# Editing an antibody Fv against a bacterial ATP-binding protein

A glutamate on one of the target's helices is the landmark of this site. In the starting model it accepts hydrogen bonds from a heavy-chain tyrosine and from the backbone of CDR-H3, beside a hydrophobic stretch of leucine and isoleucine. The target is a bacterial ATP-binding protein, and the binder is an antibody Fv. Every structure and binding outcome here is a computed prediction, with no laboratory measurement behind it.

Target sequence: MSRPVRHTLRMATPPGDVNTVHDMLEQVWNDVPEIGPEDRLKFEIAVIELASNVMRHADTGTGVVCALVVQTYPDRITATLSDSGEPGDVTLAGRTLPEDALAESGRGIPLIQALVDELRYDSDDGFNHWHITRTLGG

Starting design: VH: QITLKESGPTLVKPTQTLTLTCTFSGFSGKYGSRYISWIRQPPGKALEWLALIYSKGLIFNNPSLKSRLTVTKDTSKNQVVLTMTNMDPVDTATYYCARGESISLFDYWGQGTLVTVSS VL: DIQMTQSPSSLSTSVGDRVTITCRASQGIGSAVAWYQQKPGKAPKLLIYEASSLQSGVASRFSGSGSGTDFTFTISSLQPEDVATYFCQQTYPLPLTFGQGTKLEIK

Modelled complex:
Amino acid sequence: MSRPVRHTLRMATPPGDVNTVHDMLEQVWNDVPEIGPEDRLKFEIAVIELASNVMRHADTGTGVVCALVVQTYPDRITATLSDSGEPGDVTLAGRTLPEDALAESGRGIPLIQALVDELRYDSDDGFNHWHITRTLGG
Amino acid sequence: QITLKESGPTLVKPTQTLTLTCTFSGFSGKYGSRYISWIRQPPGKALEWLALIYSKGLIFNNPSLKSRLTVTKDTSKNQVVLTMTNMDPVDTATYYCARGESISLFDYWGQGTLVTVSS
Amino acid sequence: DIQMTQSPSSLSTSVGDRVTITCRASQGIGSAVAWYQQKPGKAPKLLIYEASSLQSGVASRFSGSGSGTDFTFTISSLQPEDVATYFCQQTYPLPLTFGQGTKLEIK
């Protein structure tokens, strides 16, 4: 069992924004150069779109605290985005989300689901957790 | 302050290749132009989304036109270029470039350029 | 591909009136709808996103509602400067598609 390469970003918005996420992902690519350019771009768009949605929905004037964990395995790359915003539809928690479930909840980012192999949502102790998995080398 | 401007020929003959350039400015941060789309509007008809280019060169084309479209981006010149082959009179339209804050929301548009395709 | 069908195709009403425009998606899209205003010879202007969220700098008389397949755009009290064509846009999935528009005029 190989251990993943792990990168972690913690931020509050404001002042953090999606440019901070872009910069973190550039560090991931520098540290794991074997990931091909198509996998990098598709994963990056998925993560950026998810982060943009969290930041857009959560800003009611008090800001949002976010954590992003990216783990790179030989065969896959994963991202977990956690935020302190209002809970999503808790009936979806603990499941791999079908494409229409995110659209039905009003948090739909259909392109994310087309770019990755799995999108999952959990709600835990006042935090939302979004999980993305993309198979590499496909 | 954010601006986009379309430039290129206004008259094209059938079967020719159209090349349009979108020049943009005023975006904050190096990722501010990360989603640029081409959208057209035939006279009196609905808008039609043509293609989108992500800041690092990933392209999404409307499947109905995929074989005819090429989109490129030169961030050093702040330009996105649309090339569309085998033009036909039905392609007569006002062509816009637009910036998406997200991949699908167009919050800034160019003024548009009318391209007429006729003999 | 998702088809967006607007009604009515045109509407003539008086200043101060409430205006309602509807848009129907050919399949469920949750809240993945935006609304645009387009004045003659001008590019569209984004008014509403995610079915009901008001874009920054847009007047509060504009609103949107709905989810699934049926969406409504409302102007609470029509002003002379609101004469335009209004479009809905499906924002999910690709390819992005637009409604055919509703031309709004003042009597």

Numbering runs sequentially along each chain and follows no antibody scheme. Each design is compared with the reference, meaning the best design so far.

## 1. Tryptophan in place of heavy Tyr54

Heavy Tyr54, in CDR-H2, rests against target Leu41 and Ile45. The takeaway for tryptophan here is that predicted binding deteriorates, so tyrosine stays. The variant yields no reliable model of the complex. The larger indole may fit poorly against this helix, despite its hydrophobic character.

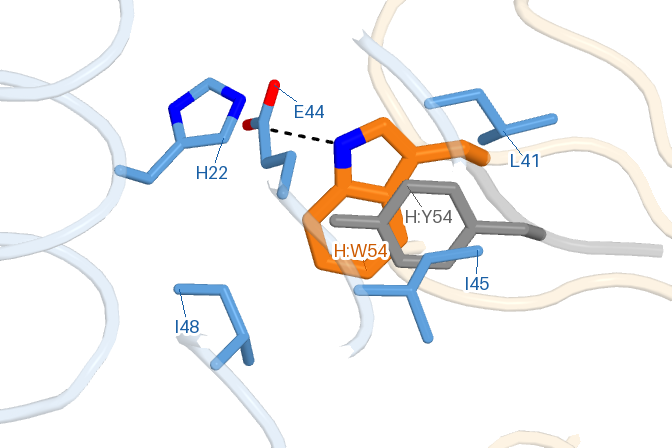
Tryptophan (new, orange) in place of heavy Tyr54 (old, gray), with target His22, Leu41, Glu44, Ile45 and Ile48 in blue. The close-ups each come from a single predicted structure, whose polar contacts are dashed; some don't hold up in repeat predictions, and the text doesn't count them.

## 2. Serine in place of light Gly30

Light Gly30, in CDR-L1, grazes target Ala103 and Glu104. With serine here, affinity for the target will probably decrease, and the edit is set aside. The binder's placement is too uncertain for contacts to explain the loss.

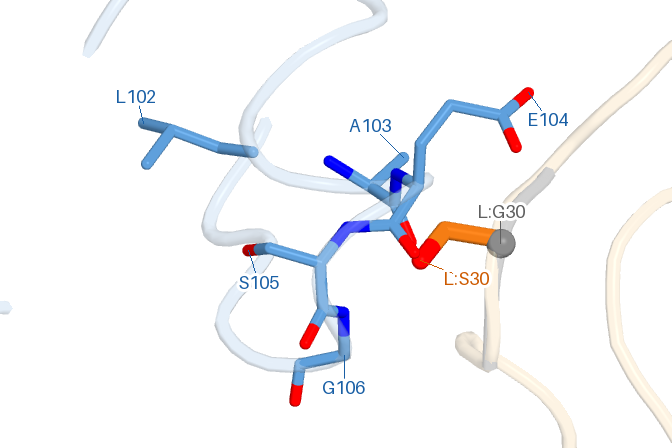
Serine in place of light Gly30, overlaid on the reference pose, with target Ala103, Glu104 and Ser105.

## 3. Asparagine in place of heavy Lys56

Heavy Lys56, in CDR-H2, forms salt bridges with target Glu26 and Glu44 and lies against target Leu41. The predicted interaction between the target and the asparagine variant suffers, so lysine stays. No trustworthy pose emerges, but a short, neutral amide presumably lacks both the reach and the charge to bridge these glutamates.

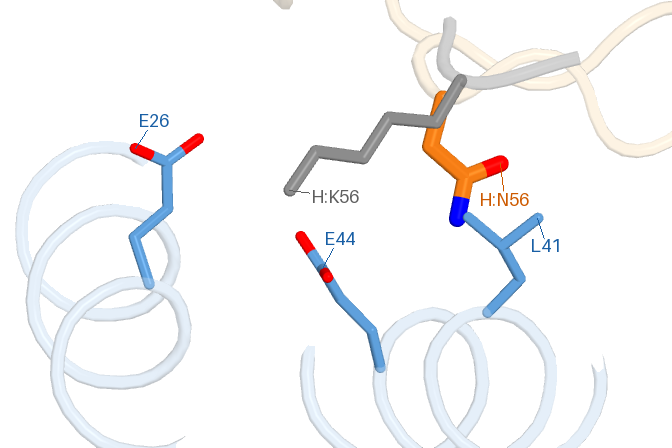
Asparagine in place of heavy Lys56, overlaid on the reference pose, with target Glu26, Leu41 and Glu44.

## 4. Threonine in place of heavy Arg34

Heavy Arg34, in CDR-H1, leans on target Ile48. Taken alone, the threonine variant is expected to bind less tightly than the reference, and it is dropped. Its contacts cannot be assigned with confidence. Threonine may be too short to reach the surface that arginine covers, and it removes a positive charge facing an acidic site.

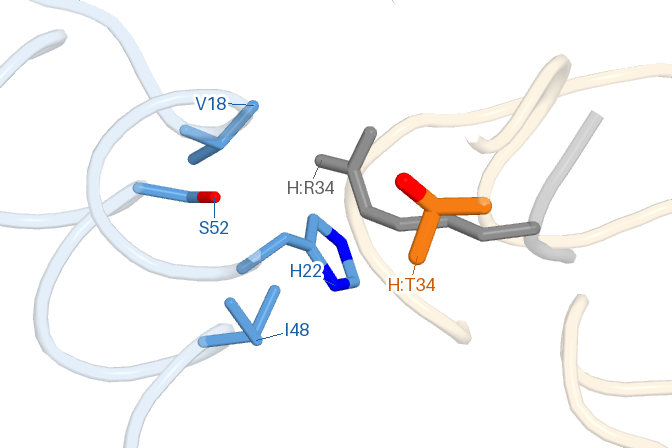
Threonine in place of heavy Arg34, with target Val18, His22, Ile48 and Ser52.

## 5. Histidine in place of heavy Lys56

This edit puts a ring where heavy Lys56 pairs with target Glu26 and Glu44. In the histidine mutant, computed binding is diminished, and the reference stands. The complex is again poorly defined. Histidine is mostly uncharged at neutral pH and, like asparagine, shorter than lysine, which suggests that the position needs a long, positive side chain.

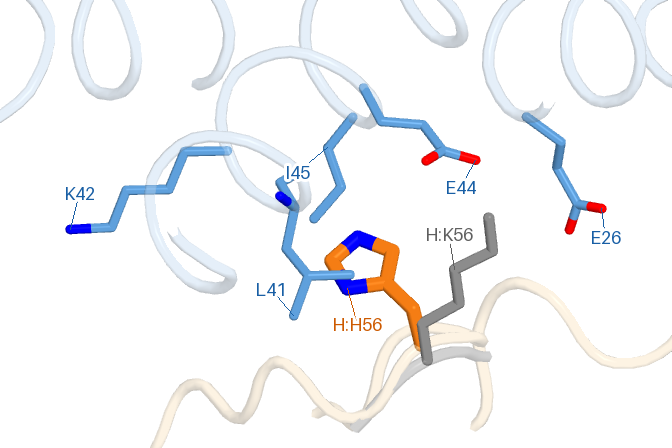
Histidine in place of heavy Lys56, overlaid on the reference pose, with target Glu26, Leu41 and Glu44.

## 6. Tyrosine in place of heavy Gly29

Heavy Gly29, in CDR-H1, makes glancing contact with target Asn19. Relative to the reference, tyrosine weakens the modelled association, so glycine is kept. Without a dependable pose the cause is a guess: the ring may crowd the target, or the loop may need glycine's backbone freedom.

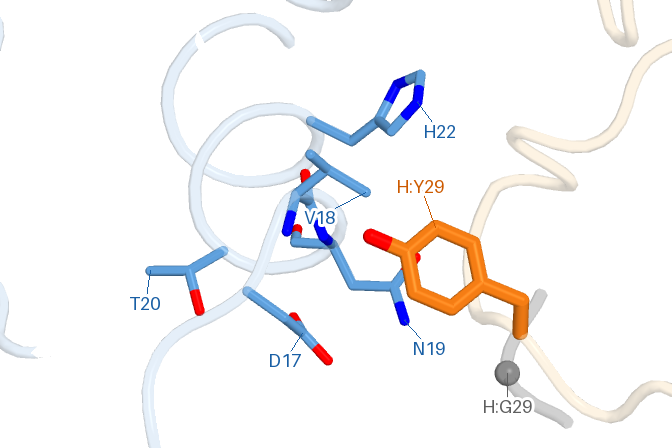
Tyrosine in place of heavy Gly29, overlaid on the reference pose, with target Asp17, Val18, Asn19 and His22.

## 7. Valine in place of heavy Arg34

Here a purely hydrophobic side chain replaces the arginine that touches target Ile48. The takeaway for valine is that predicted binding deteriorates, and arginine remains. The new contacts are unresolved. Valine and threonine are both short, branched and neutral, so lost length or charge could explain both results.

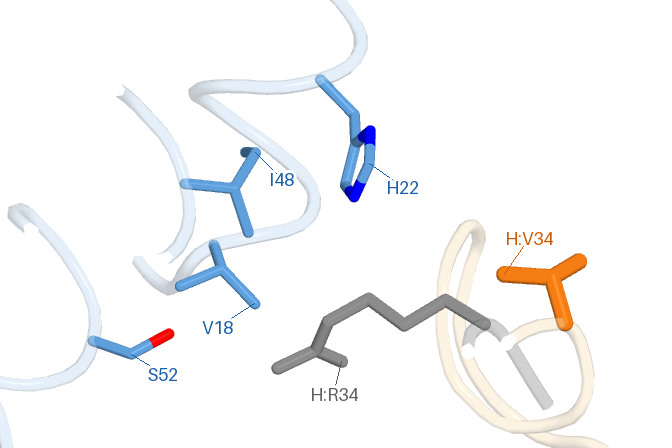
Valine in place of heavy Arg34, overlaid on the reference pose, with target Val18, His22, Ile48 and Ser52.

## 8. Tyrosine in place of heavy Ser55, serine in place of light Gly30

Heavy Ser55, in CDR-H2, has no lasting contact with the target, while light Gly30 skims target Ala103 and Glu104. With both edits, affinity is predicted to increase greatly. This design becomes the reference, and both edits carry forward.

Heavy Tyr55 now lies against target His22, and neighboring heavy Tyr54 gains contact with target Glu44. Light Ser30 touches target Ala103 and hydrogen-bonds to its backbone. Since the serine alone is unfavorable in design 2, the tyrosine may settle the complex into a position where that bond can form. Tyrosine is not tried alone, however, so the gain belongs to the pair.

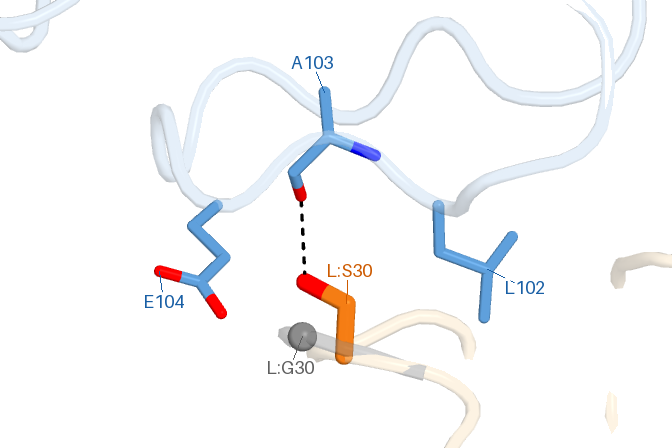
Serine in place of light Gly30, with target Leu102, Ala103 and Glu104.

## 9. Asparagine in place of heavy Gly100

Heavy Gly100, in CDR-H3, does not consistently reach the target. The computed interaction between the target and the asparagine variant is essentially unaffected, and the edit is not kept. Asparagine makes no stable contact either. Elsewhere, heavy Tyr31 loses its packing with target His22, and heavy Tyr35 its packing with target Glu49, apparently at little cost.

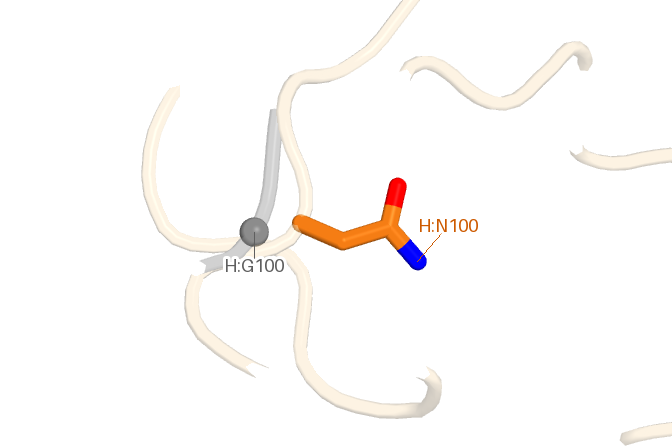
Asparagine in place of heavy Gly100, with no target residue near enough to draw.

## 10. Threonine in place of heavy Tyr35

Heavy Tyr35, in CDR-H1, sits against target Ile45 and Glu49 and hydrogen-bonds to the latter, the landmark glutamate. Taken alone, the threonine variant is expected to bind far less tightly than the reference, so tyrosine stays. No convincing pose is found. Threonine also has a hydroxyl, but probably can neither carry it to the carboxylate nor replace the ring's packing.

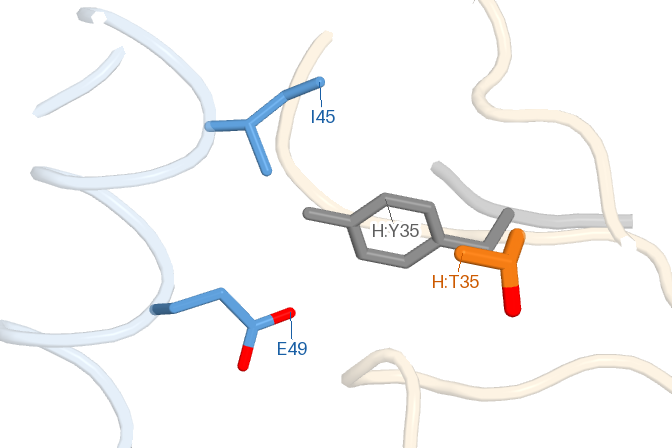
Threonine in place of heavy Tyr35, with target Ile45 and Glu49.

## 11. Aspartate in place of heavy Tyr55

Heavy Tyr55, introduced in design 8, rests on target His22. In the aspartate mutant, predicted binding is sharply diminished, and tyrosine is retained. The bound arrangement is uncertain. A plausible reading is that aspartate gives up the aromatic contact while bringing negative charge near target Glu26 and Glu44.

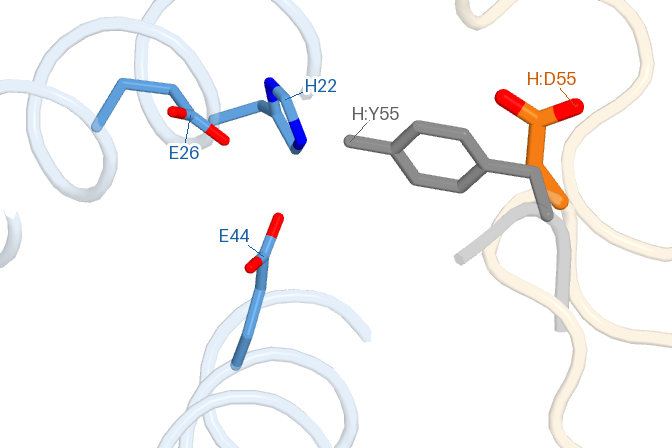
Aspartate in place of heavy Tyr55, with target His22, Glu26 and Glu44.

## 12. Threonine in place of heavy Phe60, arginine in place of heavy Ser102

In the reference, heavy Phe60 of CDR-H2 contacts target Leu115, and heavy Ser102 of CDR-H3 brushes target Glu49. Relative to the reference, these edits leave the modelled association about the same, and neither carries forward.

Heavy Thr60 has no steady partner. Heavy Arg102 forms a salt bridge with target Glu49, touches target Ser52 and hydrogen-bonds to target Asn53, but approaches the like charge of target Arg56. Hydrogen bonds also appear from heavy Tyr55 to target Glu44 and from light Ser30 to the backbone of target Ser105, while the bond between light Glu50 and target His57 disappears. Gains and losses may cancel, though the effect of each edit cannot be separated.

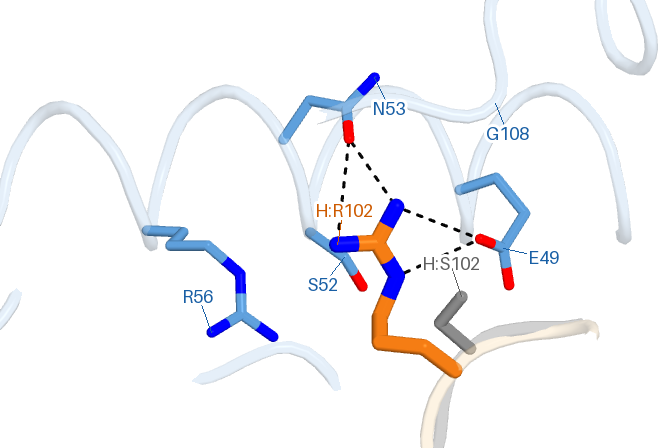
Arginine in place of heavy Ser102, with target Glu49, Ser52, Asn53 and Arg56.

## 13. Phenylalanine in place of heavy Leu58

Heavy Leu58, in CDR-H2, meets target Leu41 and Ile45. The takeaway for phenylalanine is that predicted binding improves, and this design becomes the reference. The ring lies against target Lys42 and Ile45, while light Tyr92 trades contact with target Leu111 for target Ala103. A broad, flat side chain probably covers this helix better, including the hydrocarbon stem of the target's lysine.

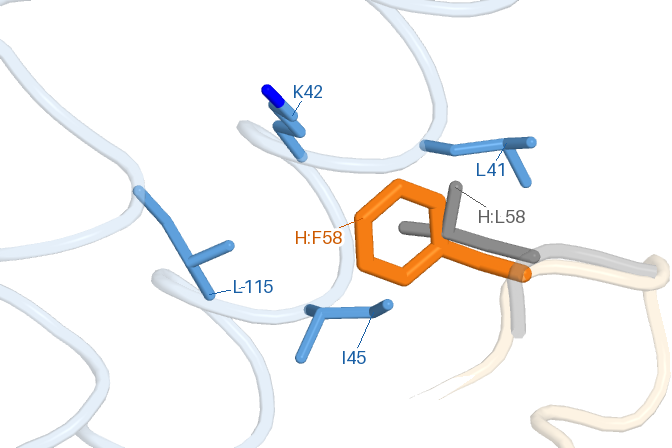
Phenylalanine in place of heavy Leu58, with target Leu41, Lys42, Ile45 and Leu115.

## 14. Alanine in place of light Pro93

Light Pro93, in CDR-L3, makes no persistent target contact. With alanine here, affinity is predicted to increase, and the edit joins the reference. Light Ala93 only grazes target Pro110 and Leu111, which hardly explains the gain. Removing proline's backbone constraint may let the loop settle more comfortably on this hydrophobic patch.

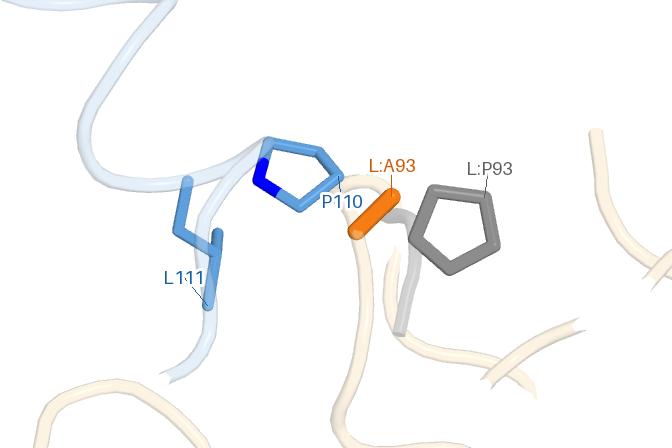
Alanine in place of light Pro93, with target Pro110 and Leu111.

## 15. Serine in place of light Ala32

Light Ala32, in CDR-L1, has no regular partner on the target. The predicted interaction between the target and the serine variant is largely unaffected, so alanine stays. Serine just reaches target Gly108, and its hydroxyl seems to find no hydrogen bond across the interface.

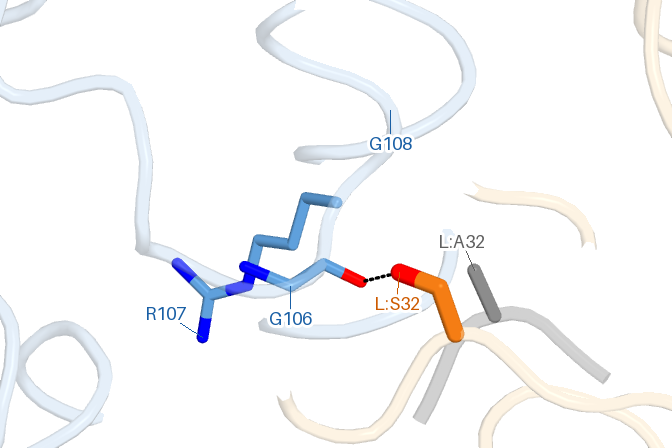
Serine in place of light Ala32, with target Gly106, Arg107 and Gly108.

## 16. Arginine in place of light Tyr92

Light Tyr92, in CDR-L3, lies against target Pro110. Taken alone, the arginine variant is expected to bind about as tightly as the reference, which stays unchanged. Arginine keeps that contact and also touches target Ala103. Its long stem may supply much the same packing as the ring.

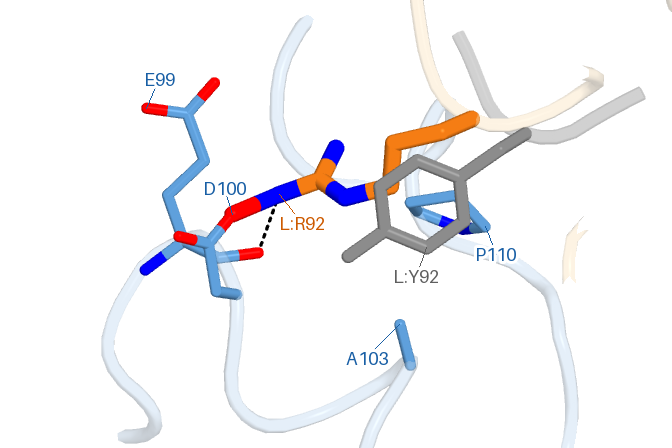
Arginine in place of light Tyr92, with target Glu99, Asp100, Ala103 and Pro110.

## The resulting design

The best overall is design 14: VH: QITLKESGPTLVKPTQTLTLTCTFSGFSGKYGSRYISWIRQPPGKALEWLALIYYKGFIFNNPSLKSRLTVTKDTSKNQVVLTMTNMDPVDTATYYCARGESISLFDYWGQGTLVTVSS VL: DIQMTQSPSSLSTSVGDRVTITCRASQGISSAVAWYQQKPGKAPKLLIYEASSLQSGVASRFSGSGSGTDFTFTISSLQPEDVATYFCQQTYALPLTFGQGTKLEIK

It carries tyrosine in place of heavy Ser55, phenylalanine in place of heavy Leu58, serine in place of light Gly30 and alanine in place of light Pro93. Its predicted binding is far better than that of the starting design, and its interface is modelled with moderate confidence.

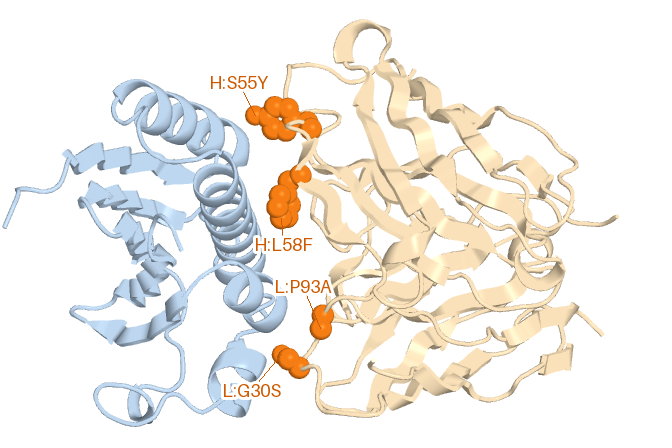
The whole final complex, with the target pale blue, the binder pale orange and the side chains that differ from the start as orange spheres.

## What this target wants from a binder

The predictions favor aromatic heavy-chain residues over the target's hydrophobic stretch, together with partners for its glutamates. Heavy Tyr54, Phe58 and Phe60 gather around target Ile45. Heavy Tyr35 and the backbone of heavy Ile103 hydrogen-bond to target Glu49, and the long, positive heavy Lys56 bridges target Glu26 and Glu44. A long side chain also appears preferred at heavy Arg34, which in the final model hydrogen-bonds to target Asn19 and His22, where heavy Tyr31 also sits.

Heavy Tyr55 and light Ser30 are favored as a pair, although the tyrosine is not among the final model's main contacts. On the light chain, alanine is preferred to proline at position 93, flanked by Tyr92 on target Pro110 and Leu94 on target Leu111. Light Glu50 adds a hydrogen bond to target His57. Heavy position 100 and light positions 32 and 92 tolerate the edits tried, without clear gain.

The predictions argue against short, neutral replacements at heavy positions 34, 35 and 56, aspartate at heavy position 55, and the extra bulk of tryptophan at heavy position 54 or tyrosine at heavy position 29.